Mutating a nanobody against a Moorena SCP domain protein

The target is an SCP domain-containing protein from an unclassified Moorena.

Target sequence: MANNSAQSWANHLASNGIFKHSNTNNVGENLFVSYTTASSVDTATLANQAVTNWYEEVSDYDYANPGFSGKTGHFTQVVWKNSTQLGCGAAQGVKTIQGRQYNAFYVVCQYGPAGNVLGQFPNNVMKP

Starting nanobody, numbered sequentially along the chain: DVQLVESGGGLVHPGGSLRLSCAASGRTSSIRITGWFRQAPGKDREFVAAITKLGLVTYYADSVQGRFTISRDNDKNSVYLQMNSLKPEDTAVYYCAAKDSPYLSEVPAAYEYWGRGTQVTVSS

Folding the sequences together gives this model.
Amino acid sequence: MANNSAQSWANHLASNGIFKHSNTNNVGENLFVSYTTASSVDTATLANQAVTNWYEEVSDYDYANPGFSGKTGHFTQVVWKNSTQLGCGAAQGVKTIQGRQYNAFYVVCQYGPAGNVLGQFPNNVMKP
Amino acid sequence: DVQLVESGGGLVHPGGSLRLSCAASGRTSSIRITGWFRQAPGKDREFVAAITKLGLVTYYADSVQGRFTISRDNDKNSVYLQMNSLKPEDTAVYYCAAKDSPYLSEVPAAYEYWGRGTQVTVSS
Repeated sequence: MANNSAQSWANHLASNGIFKHSNTNNVGENLFVSYTTASSVDTATLANQAVTNWYEEVSDYDYANPGFSGKTGHFTQVVWKNSTQLGCGAAQGVKTIQGRQYNAFYVVCQYGPAGNVLGQFPNNVMKP
Repeated sequence: DVQLVESGGGLVHPGGSLRLSCAASGRTSSIRITGWFRQAPGKDREFVAAITKLGLVTYYADSVQGRFTISRDNDKNSVYLQMNSLKPEDTAVYYCAAKDSPYLSEVPAAYEYWGRGTQVTVSS
């Protein structure tokens, strides 16, 4: 049985209560976290929340001046034409914030080949 | 800087409806999530609903699901909370809140910008 790299990283984030990139070589990576008192979140719902939140960065993307920005990098990875493989994982942790307990739901998606390559935005991030 | 101004609060009888508005001004382009919290006397501030910048995802607390609807009009930099089938336990000060980070949070501390609140009273 092969472990999903994205799933392993999601488990790591949840177990340690952290939110940071895995720095896995040769993949693009998008991260999402949601804090809620809900005891569970349906996996399809969680995946939709993550992808839709990443896609909403389209509102800041300037197609006339294509390139990387921290404000749009999740969106550009989501739509990156040449990223043809996708692996995603999700995990749940618990976090106490200001004396209140929340569930933390993480989504990690890894894209291969990596997107957001300088000089390649016009060919990979197309107007709809 | 961002300023949020709530309006539309008031007194209604049980079963009634109210529509709250939250008008945002200032440096609003950075906002990713706008939402509503409420605080009843003697209770902690609790999450009510949130909406993403483009309005593609909405989130609701279980206690209001099916009765409240959050929506937005980006041309007016405004977010709305339509509250139907109001109950006495909905009585609270309702606060508009907004955050620059894109992820759902029911945690009040995650929100950088807050309005001053508007009172909603549901009286039998």

All structures and binding outcomes here are computed predictions, and none has been tested by experiment.

The first variant changes Gly55 to His in CDR2 and Val107 to Ile in CDR3. The short version: binding is predicted to be much worse. His55 only grazes the target's Glu56, as glycine does, and Ile107 keeps valine's place against the target's Tyr35, Ile97 and Tyr102. The contacts do not explain the loss, and the starting design stays.

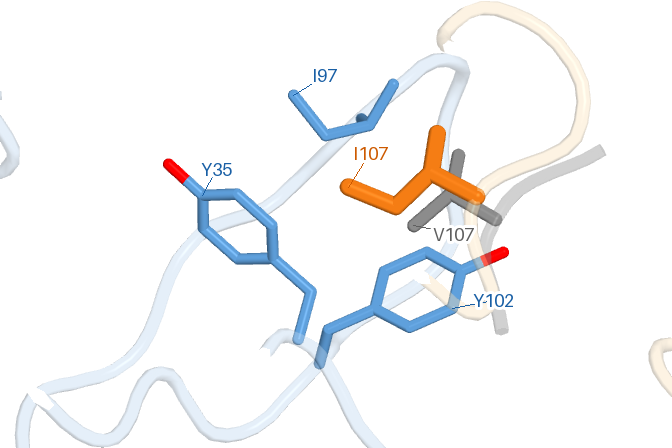
Val107 to Ile beside the target's Tyr35, Ile97 and Tyr102, with the old side chain gray, the new one orange and target residues blue. Here and below, any dashes link polar atoms that lie close in one sampled model; the text counts only contacts that most of the models share.

Next come Pro102 to Leu and Leu104 to Phe, both in CDR3, which the model estimates boost binding. Proline hardly reaches the target's Asn53, whereas leucine nestles against Asn53, Glu57 and His74. Phe104 keeps the backbone hydrogen bonding to the target's Tyr35, extends it to Val33 and rests against Ser34. Better filling and longer strand pairing plausibly outweigh the binder's Val107 leaving Tyr35, though neither mutation is tested alone. This becomes the best design so far.

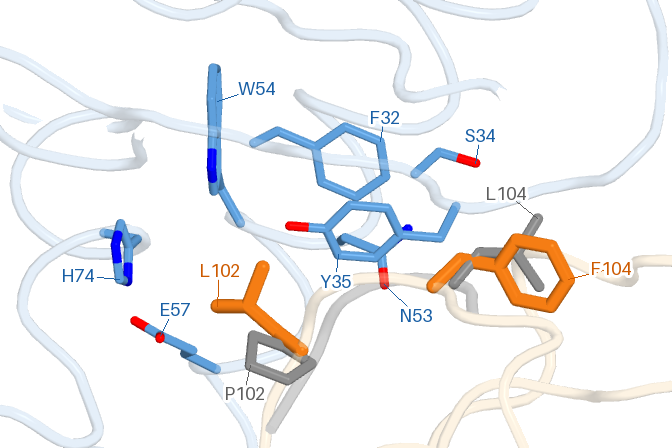
Pro102 to Leu and Leu104 to Phe, with target residues including Ser34, Tyr35, Asn53, Glu57 and His74.

With Val57 to Ile in CDR2, the predicted interaction is essentially unaffected. Valine lies against the target's helix at Thr52, and the longer isoleucine also reaches Gln49. The extra contact brings no clear benefit, so valine stays.

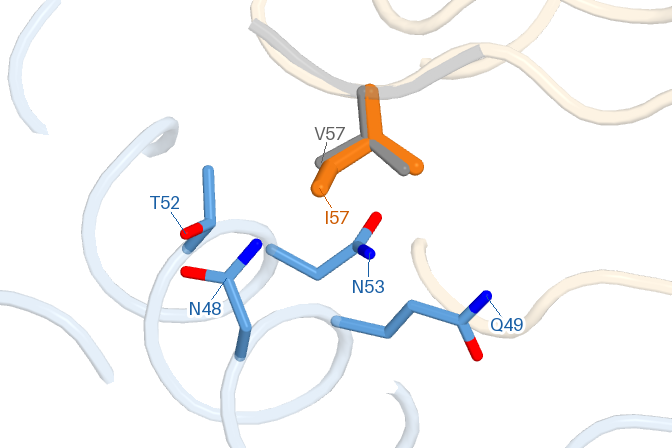
Val57 to Ile near the target's Gln49 and Thr52.

From what the model says, Gly55 to Leu in CDR2 with Pro108 to Ile in CDR3 likely has little effect on binding. Leu55 gains contact with the target's Thr52, Tyr55 and Glu56, including a backbone hydrogen bond, and Ile108 meets the target's Arg100. However, the binder's Arg32 loses its packing with Glu57, and its Lys53 lets go of Ser59. Gains and losses may cancel, and neither mutation is kept.

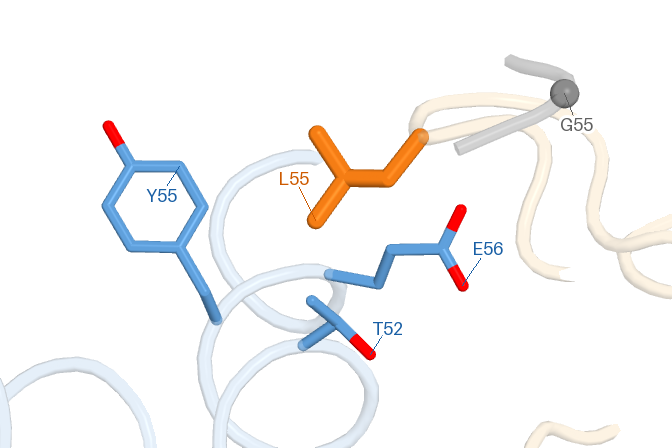
Gly55 to Leu by the target's Thr52, Tyr55 and Glu56, with the old binder laid onto the new pose.

In predicted binding, the binder's Thr52 to Ser in CDR2 is an improvement over the best design so far. Serine keeps the hydrogen bond to the target's Glu56 but gives up threonine's packing there. The binder's Val57 gains the target's Gln49, while Lys53 loses Ser59. Perhaps the hydroxyl is what matters, and removing the methyl lets the loop settle. Ser52 is carried forward.

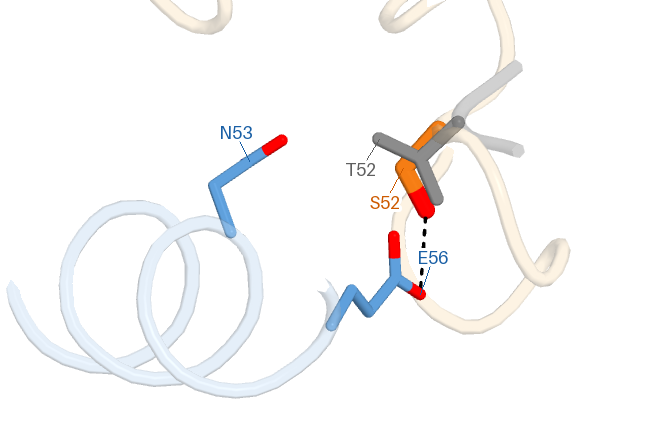
Thr52 to Ser beside the target's Asn53 and Glu56.

The variant with Arg32 to Lys in CDR1 and Lys53 to His in CDR2 is dropped, with much weaker predicted binding. Originally, Arg32 forms a salt bridge with the target's Glu57 and Lys53 forms one with Asp60. Now Lys32 takes Asp60, leaving Glu57 without that partner, while the largely neutral His53 hydrogen bonds to Glu56 and Ser59. Less positive charge probably suits this acidic helix poorly, and the binder's Leu102 and Phe104 lose contacts too.

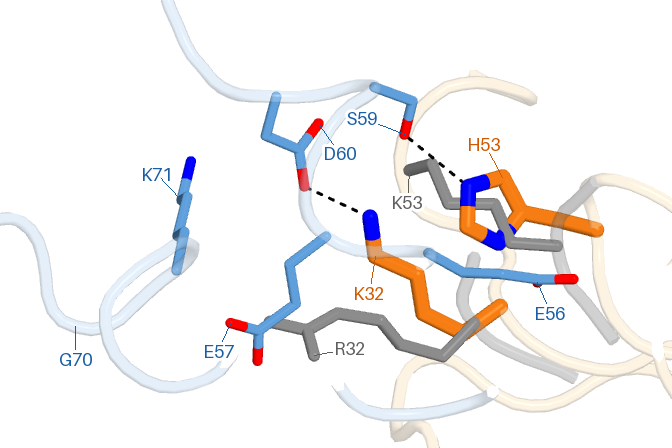
Arg32 to Lys and Lys53 to His, with target residues including Glu56, Glu57, Ser59 and Asp60.

For Phe104 to Gly with Pro108 to Phe, both in CDR3, the short version is that binding is expected to be worse. Phe108 reaches the target's Arg100, but Gly104 loses the backbone bonds to Val33 and Tyr35 and the contact with Ser34. Glycine can make such bonds in principle, so its flexibility may be loosening the loop. The pair is discarded.

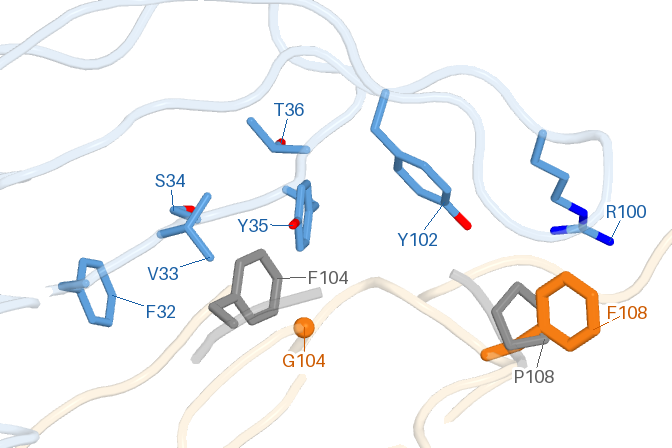
Phe104 to Gly and Pro108 to Phe, with the target's strand from Phe32 to Thr36, Arg100 and Tyr102.

The model estimates that Ser29 to Gly in CDR1 with Tyr103 to Glu in CDR3 leaves binding about the same. Position 29 only brushes the target's Asp60 either way. Glu103 keeps tyrosine's contact with the target's Val33 and loses Tyr35, which suggests the ring is dispensable in this design. Neither mutation is adopted.

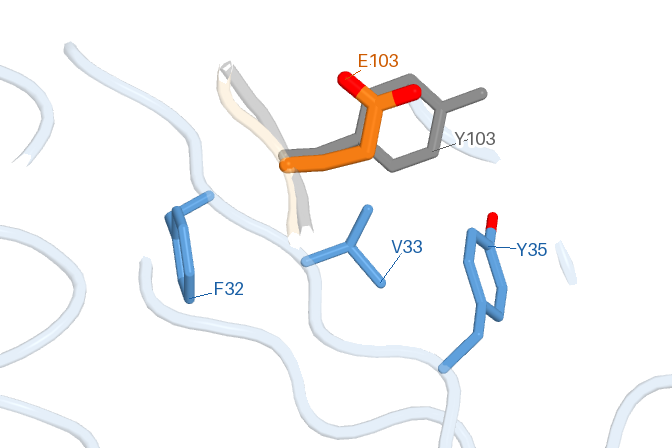
Tyr103 to Glu beside the target's Phe32, Val33 and Tyr35.

With Phe104 to Tyr and Ser105 to Thr in CDR3, the predicted interaction suffers badly. Tyr104 lies against the target's Tyr35 and Ile97 without phenylalanine's backbone bonds, and Thr105 loses serine's contact with Tyr35. The binder's Leu102 also leaves Phe32 and His74. Just an added hydroxyl and methyl seem to unseat the loop, though either could be responsible, and both are dropped.

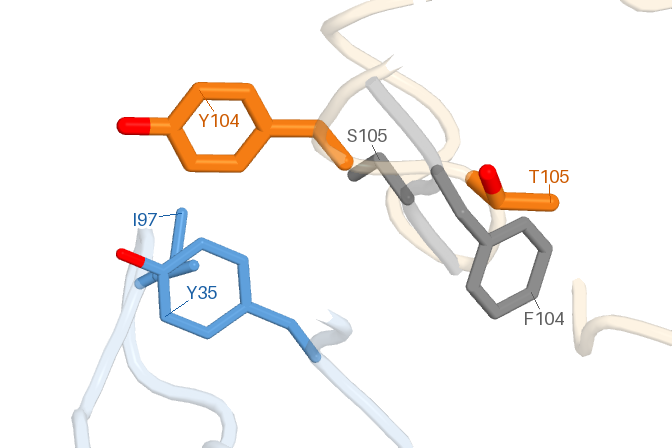
Phe104 to Tyr and Ser105 to Thr near the target's Tyr35 and Ile97, with the old binder laid onto the new pose.

According to the model, Leu54 to Phe in CDR2 likely diminishes binding sharply. Both residues make a backbone hydrogen bond to the target's Glu56 and sit against Glu56 and Ser59. Farther off, the binder's Leu102 loses Phe32 and its Glu106 gains the target's Tyr102. The ring may fit less comfortably, but these contacts hardly account for so large a loss. Leucine stays.

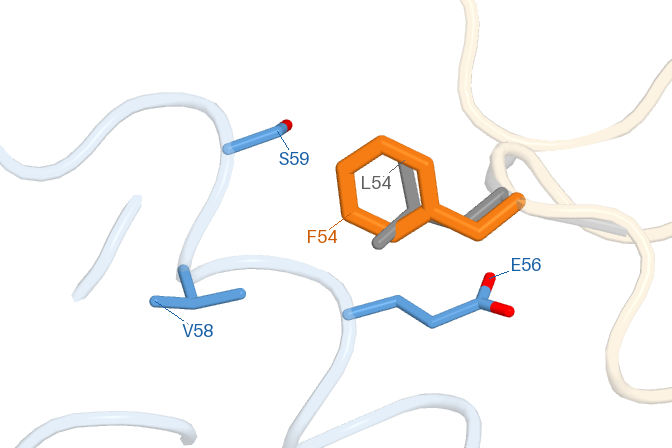
Leu54 to Phe beside the target's Glu56, Val58 and Ser59.

In terms of predicted binding, Ser29 to Ile in CDR1 is neither a gain nor a loss. Isoleucine turns a glancing touch on the target's Asp60 into real contact, but a hydrophobic group presumably has little to offer a carboxylate. Serine is retained.

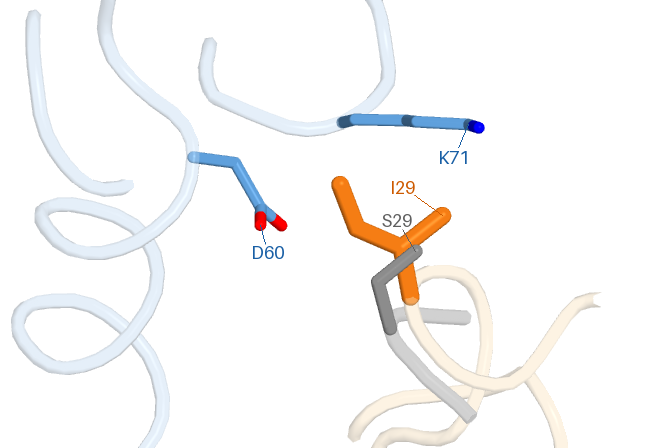
Ser29 to Ile near the target's Asp60 and Lys71.

The Leu56 to Asn variant in CDR2 brings no gain and no loss in computed binding. Asparagine keeps the backbone bond to the target's Glu56 and exchanges leucine's packing against Thr52 and Glu56 for a further hydrogen bond to Glu56. It looks like an even trade, and leucine remains.

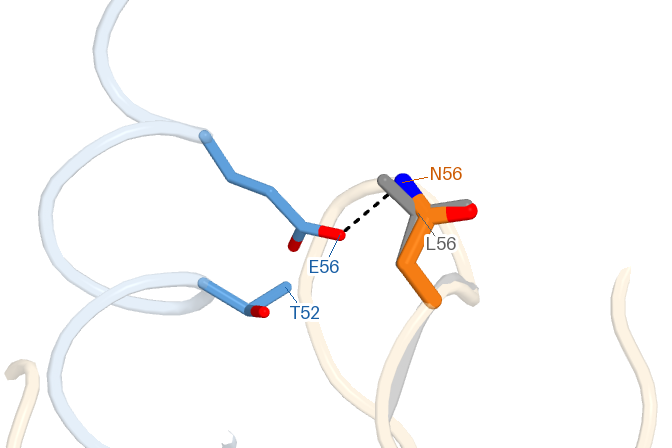
Leu56 to Asn beside the target's Thr52 and Glu56.

For Val57 to Ala in CDR2 with Phe104 to Gln in CDR3, the short version is that binding is predicted to be weaker. Alanine is too short to keep valine's hold on the target's Gln49 and Thr52. Gln104 touches Tyr35 but loses the backbone pairing with the strand, as glycine and tyrosine do. Either loss could matter, and the variant is set aside.

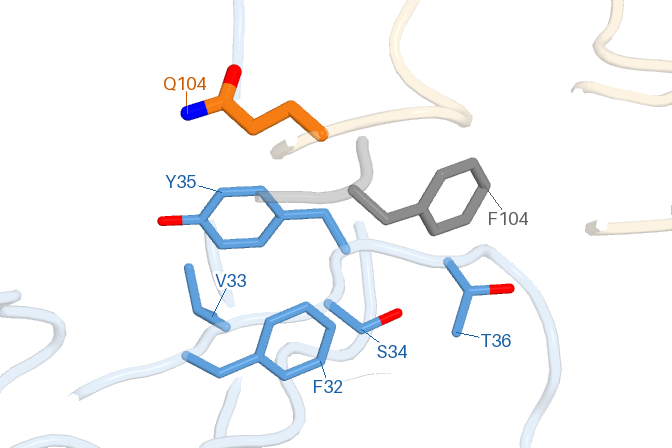
Phe104 to Gln along the target's strand from Phe32 to Thr36.

The model estimates that Ser52 to Leu with Leu56 to Arg, both in CDR2, greatly diminishes binding. Leu52 presses against the target's Asn53 and Glu56 but cannot supply serine's hydrogen bond. Arg56, despite the nearby acids, finds no lasting partner and gives up leucine's contacts with the target's Thr52 and Glu56. Losing these bonds to Glu56 is a plausible cause, and neither mutation survives.

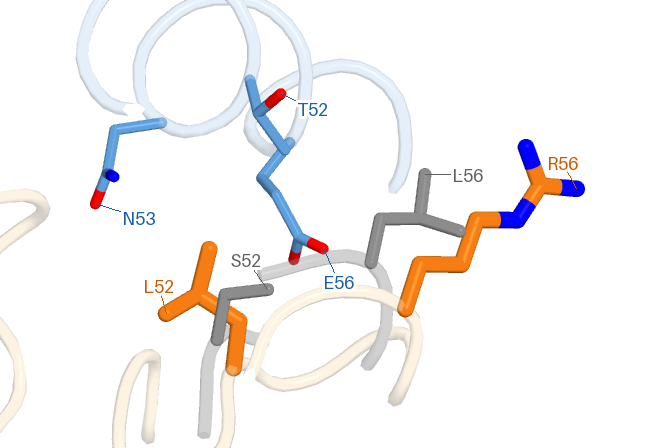
Ser52 to Leu and Leu56 to Arg by the target's Thr52, Asn53 and Glu56.

With Ser101 to Asn and Ala109 to Ser in CDR3, the predicted interaction benefits. Position 101 makes no persistent contact before or after, and Ser109 merely skims the target's Ile97 and Gln98, much as alanine skims Gln98. The effect may be indirect: the binder's Tyr103 leaves Tyr35 for the target's aromatic Phe19 and Phe32, and Lys53 regains its hydrogen bond to Ser59. Both mutations enter the best design so far.

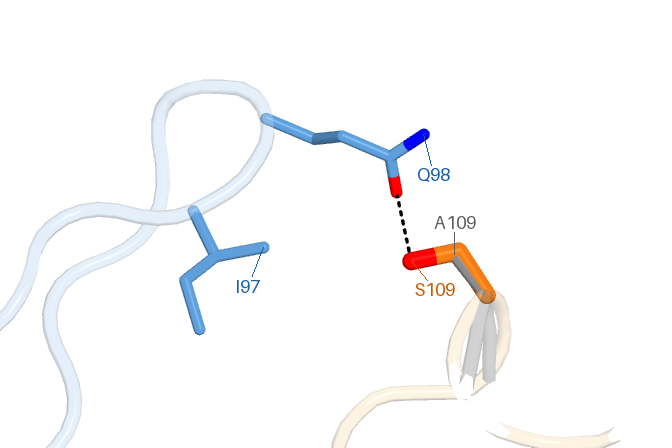
Ala109 to Ser near the target's Ile97 and Gln98.

From what the model says, Tyr103 to Leu with Ser109 to Asn in CDR3 likely weakens binding a great deal. Asn109 gains a hydrogen bond to the target's Gln98. Leu103 keeps the target's Phe19 and Val33 but loses Phe32, as does the binder's Leu102. Uncovering Phe32 may be costly, but since glutamate is tolerated at 103 in an earlier design, the missing ring cannot simply be blamed. The pair is rejected.

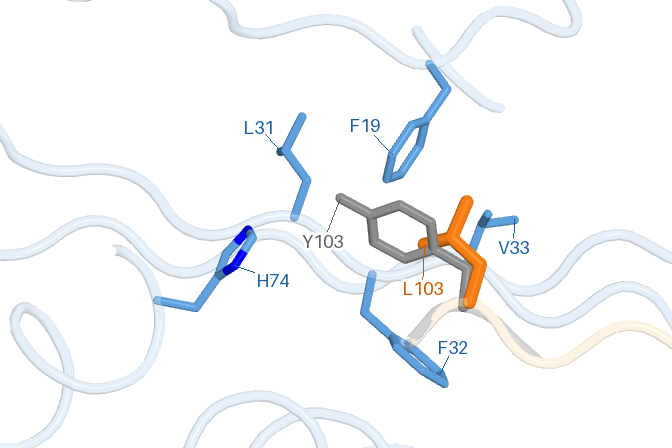
Tyr103 to Leu, with target residues including Phe19, Phe32 and Val33.

In predicted binding, Leu54 to Thr with Gly55 to Leu in CDR2 is a large step backward. Thr54 swaps packing against the target's Glu56 for an added hydrogen bond, and Leu55 again meets the target's Thr52, Tyr55 and Glu56. But the binder's Lys53 loses its bonds to Glu56 and Ser59 and its salt bridge to Asp60. Leu55 is tolerated in an earlier pairing, so suspicion falls on Thr54 or the combination. Neither is kept.

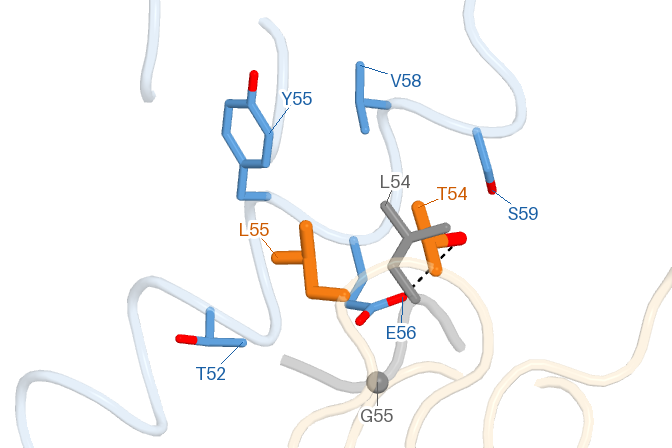
Leu54 to Thr and Gly55 to Leu, with target residues including Thr52, Tyr55, Glu56 and Ser59.

The best design overall carries Thr52 to Ser, Ser101 to Asn, Pro102 to Leu, Leu104 to Phe and Ala109 to Ser. It is predicted to bind far better than the start, with a confidently modelled interface.

Final sequence: DVQLVESGGGLVHPGGSLRLSCAASGRTSSIRITGWFRQAPGKDREFVAAISKLGLVTYYADSVQGRFTISRDNDKNSVYLQMNSLKPEDTAVYYCAAKDNLYFSEVPSAYEYWGRGTQVTVSS

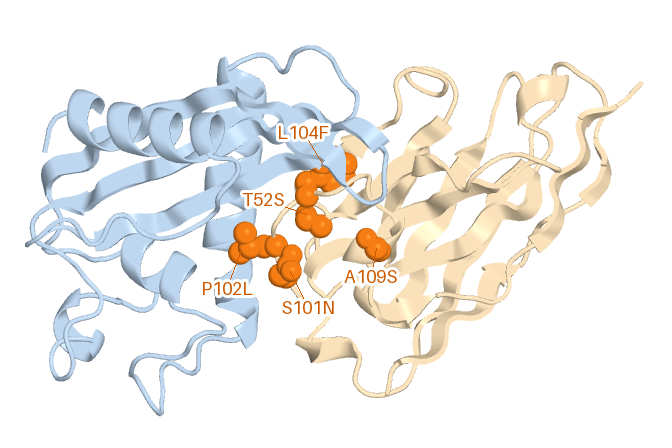
The final complex, with the target pale blue, the binder pale orange and side chains that differ from the start as orange spheres.

The predictions favor a binder that grips both the target's acidic helix and its strand around Tyr35. At the helix, they favor a small hydroxyl at binder position 52 for Glu56, CDR2 backbone bonds to that same residue, and the positive Arg32 and Lys53 near Glu57 and Asp60. Leucine suits position 54, and valine or isoleucine suits 57.

In CDR3, they favor Leu102 filling the space among the target's Phe32, Asn53, Trp54, Glu57 and His74, with Tyr103 beside Phe19 and Phe32. The backbones of Phe104 and Glu106 pair with the strand, Ser105 rests against Tyr35, and Val107 covers the target's Ile97 and Tyr102. Asn101 and Ser109 are favored as a pair, probably indirectly.

The predictions argue against an aromatic ring at 54 and against changes that break the strand pairing at 104 or strip bonds from the acidic helix, although most of that evidence comes from paired mutations. Added contact at the binder's 29, 55, 57 or 108 brings no clear predicted gain.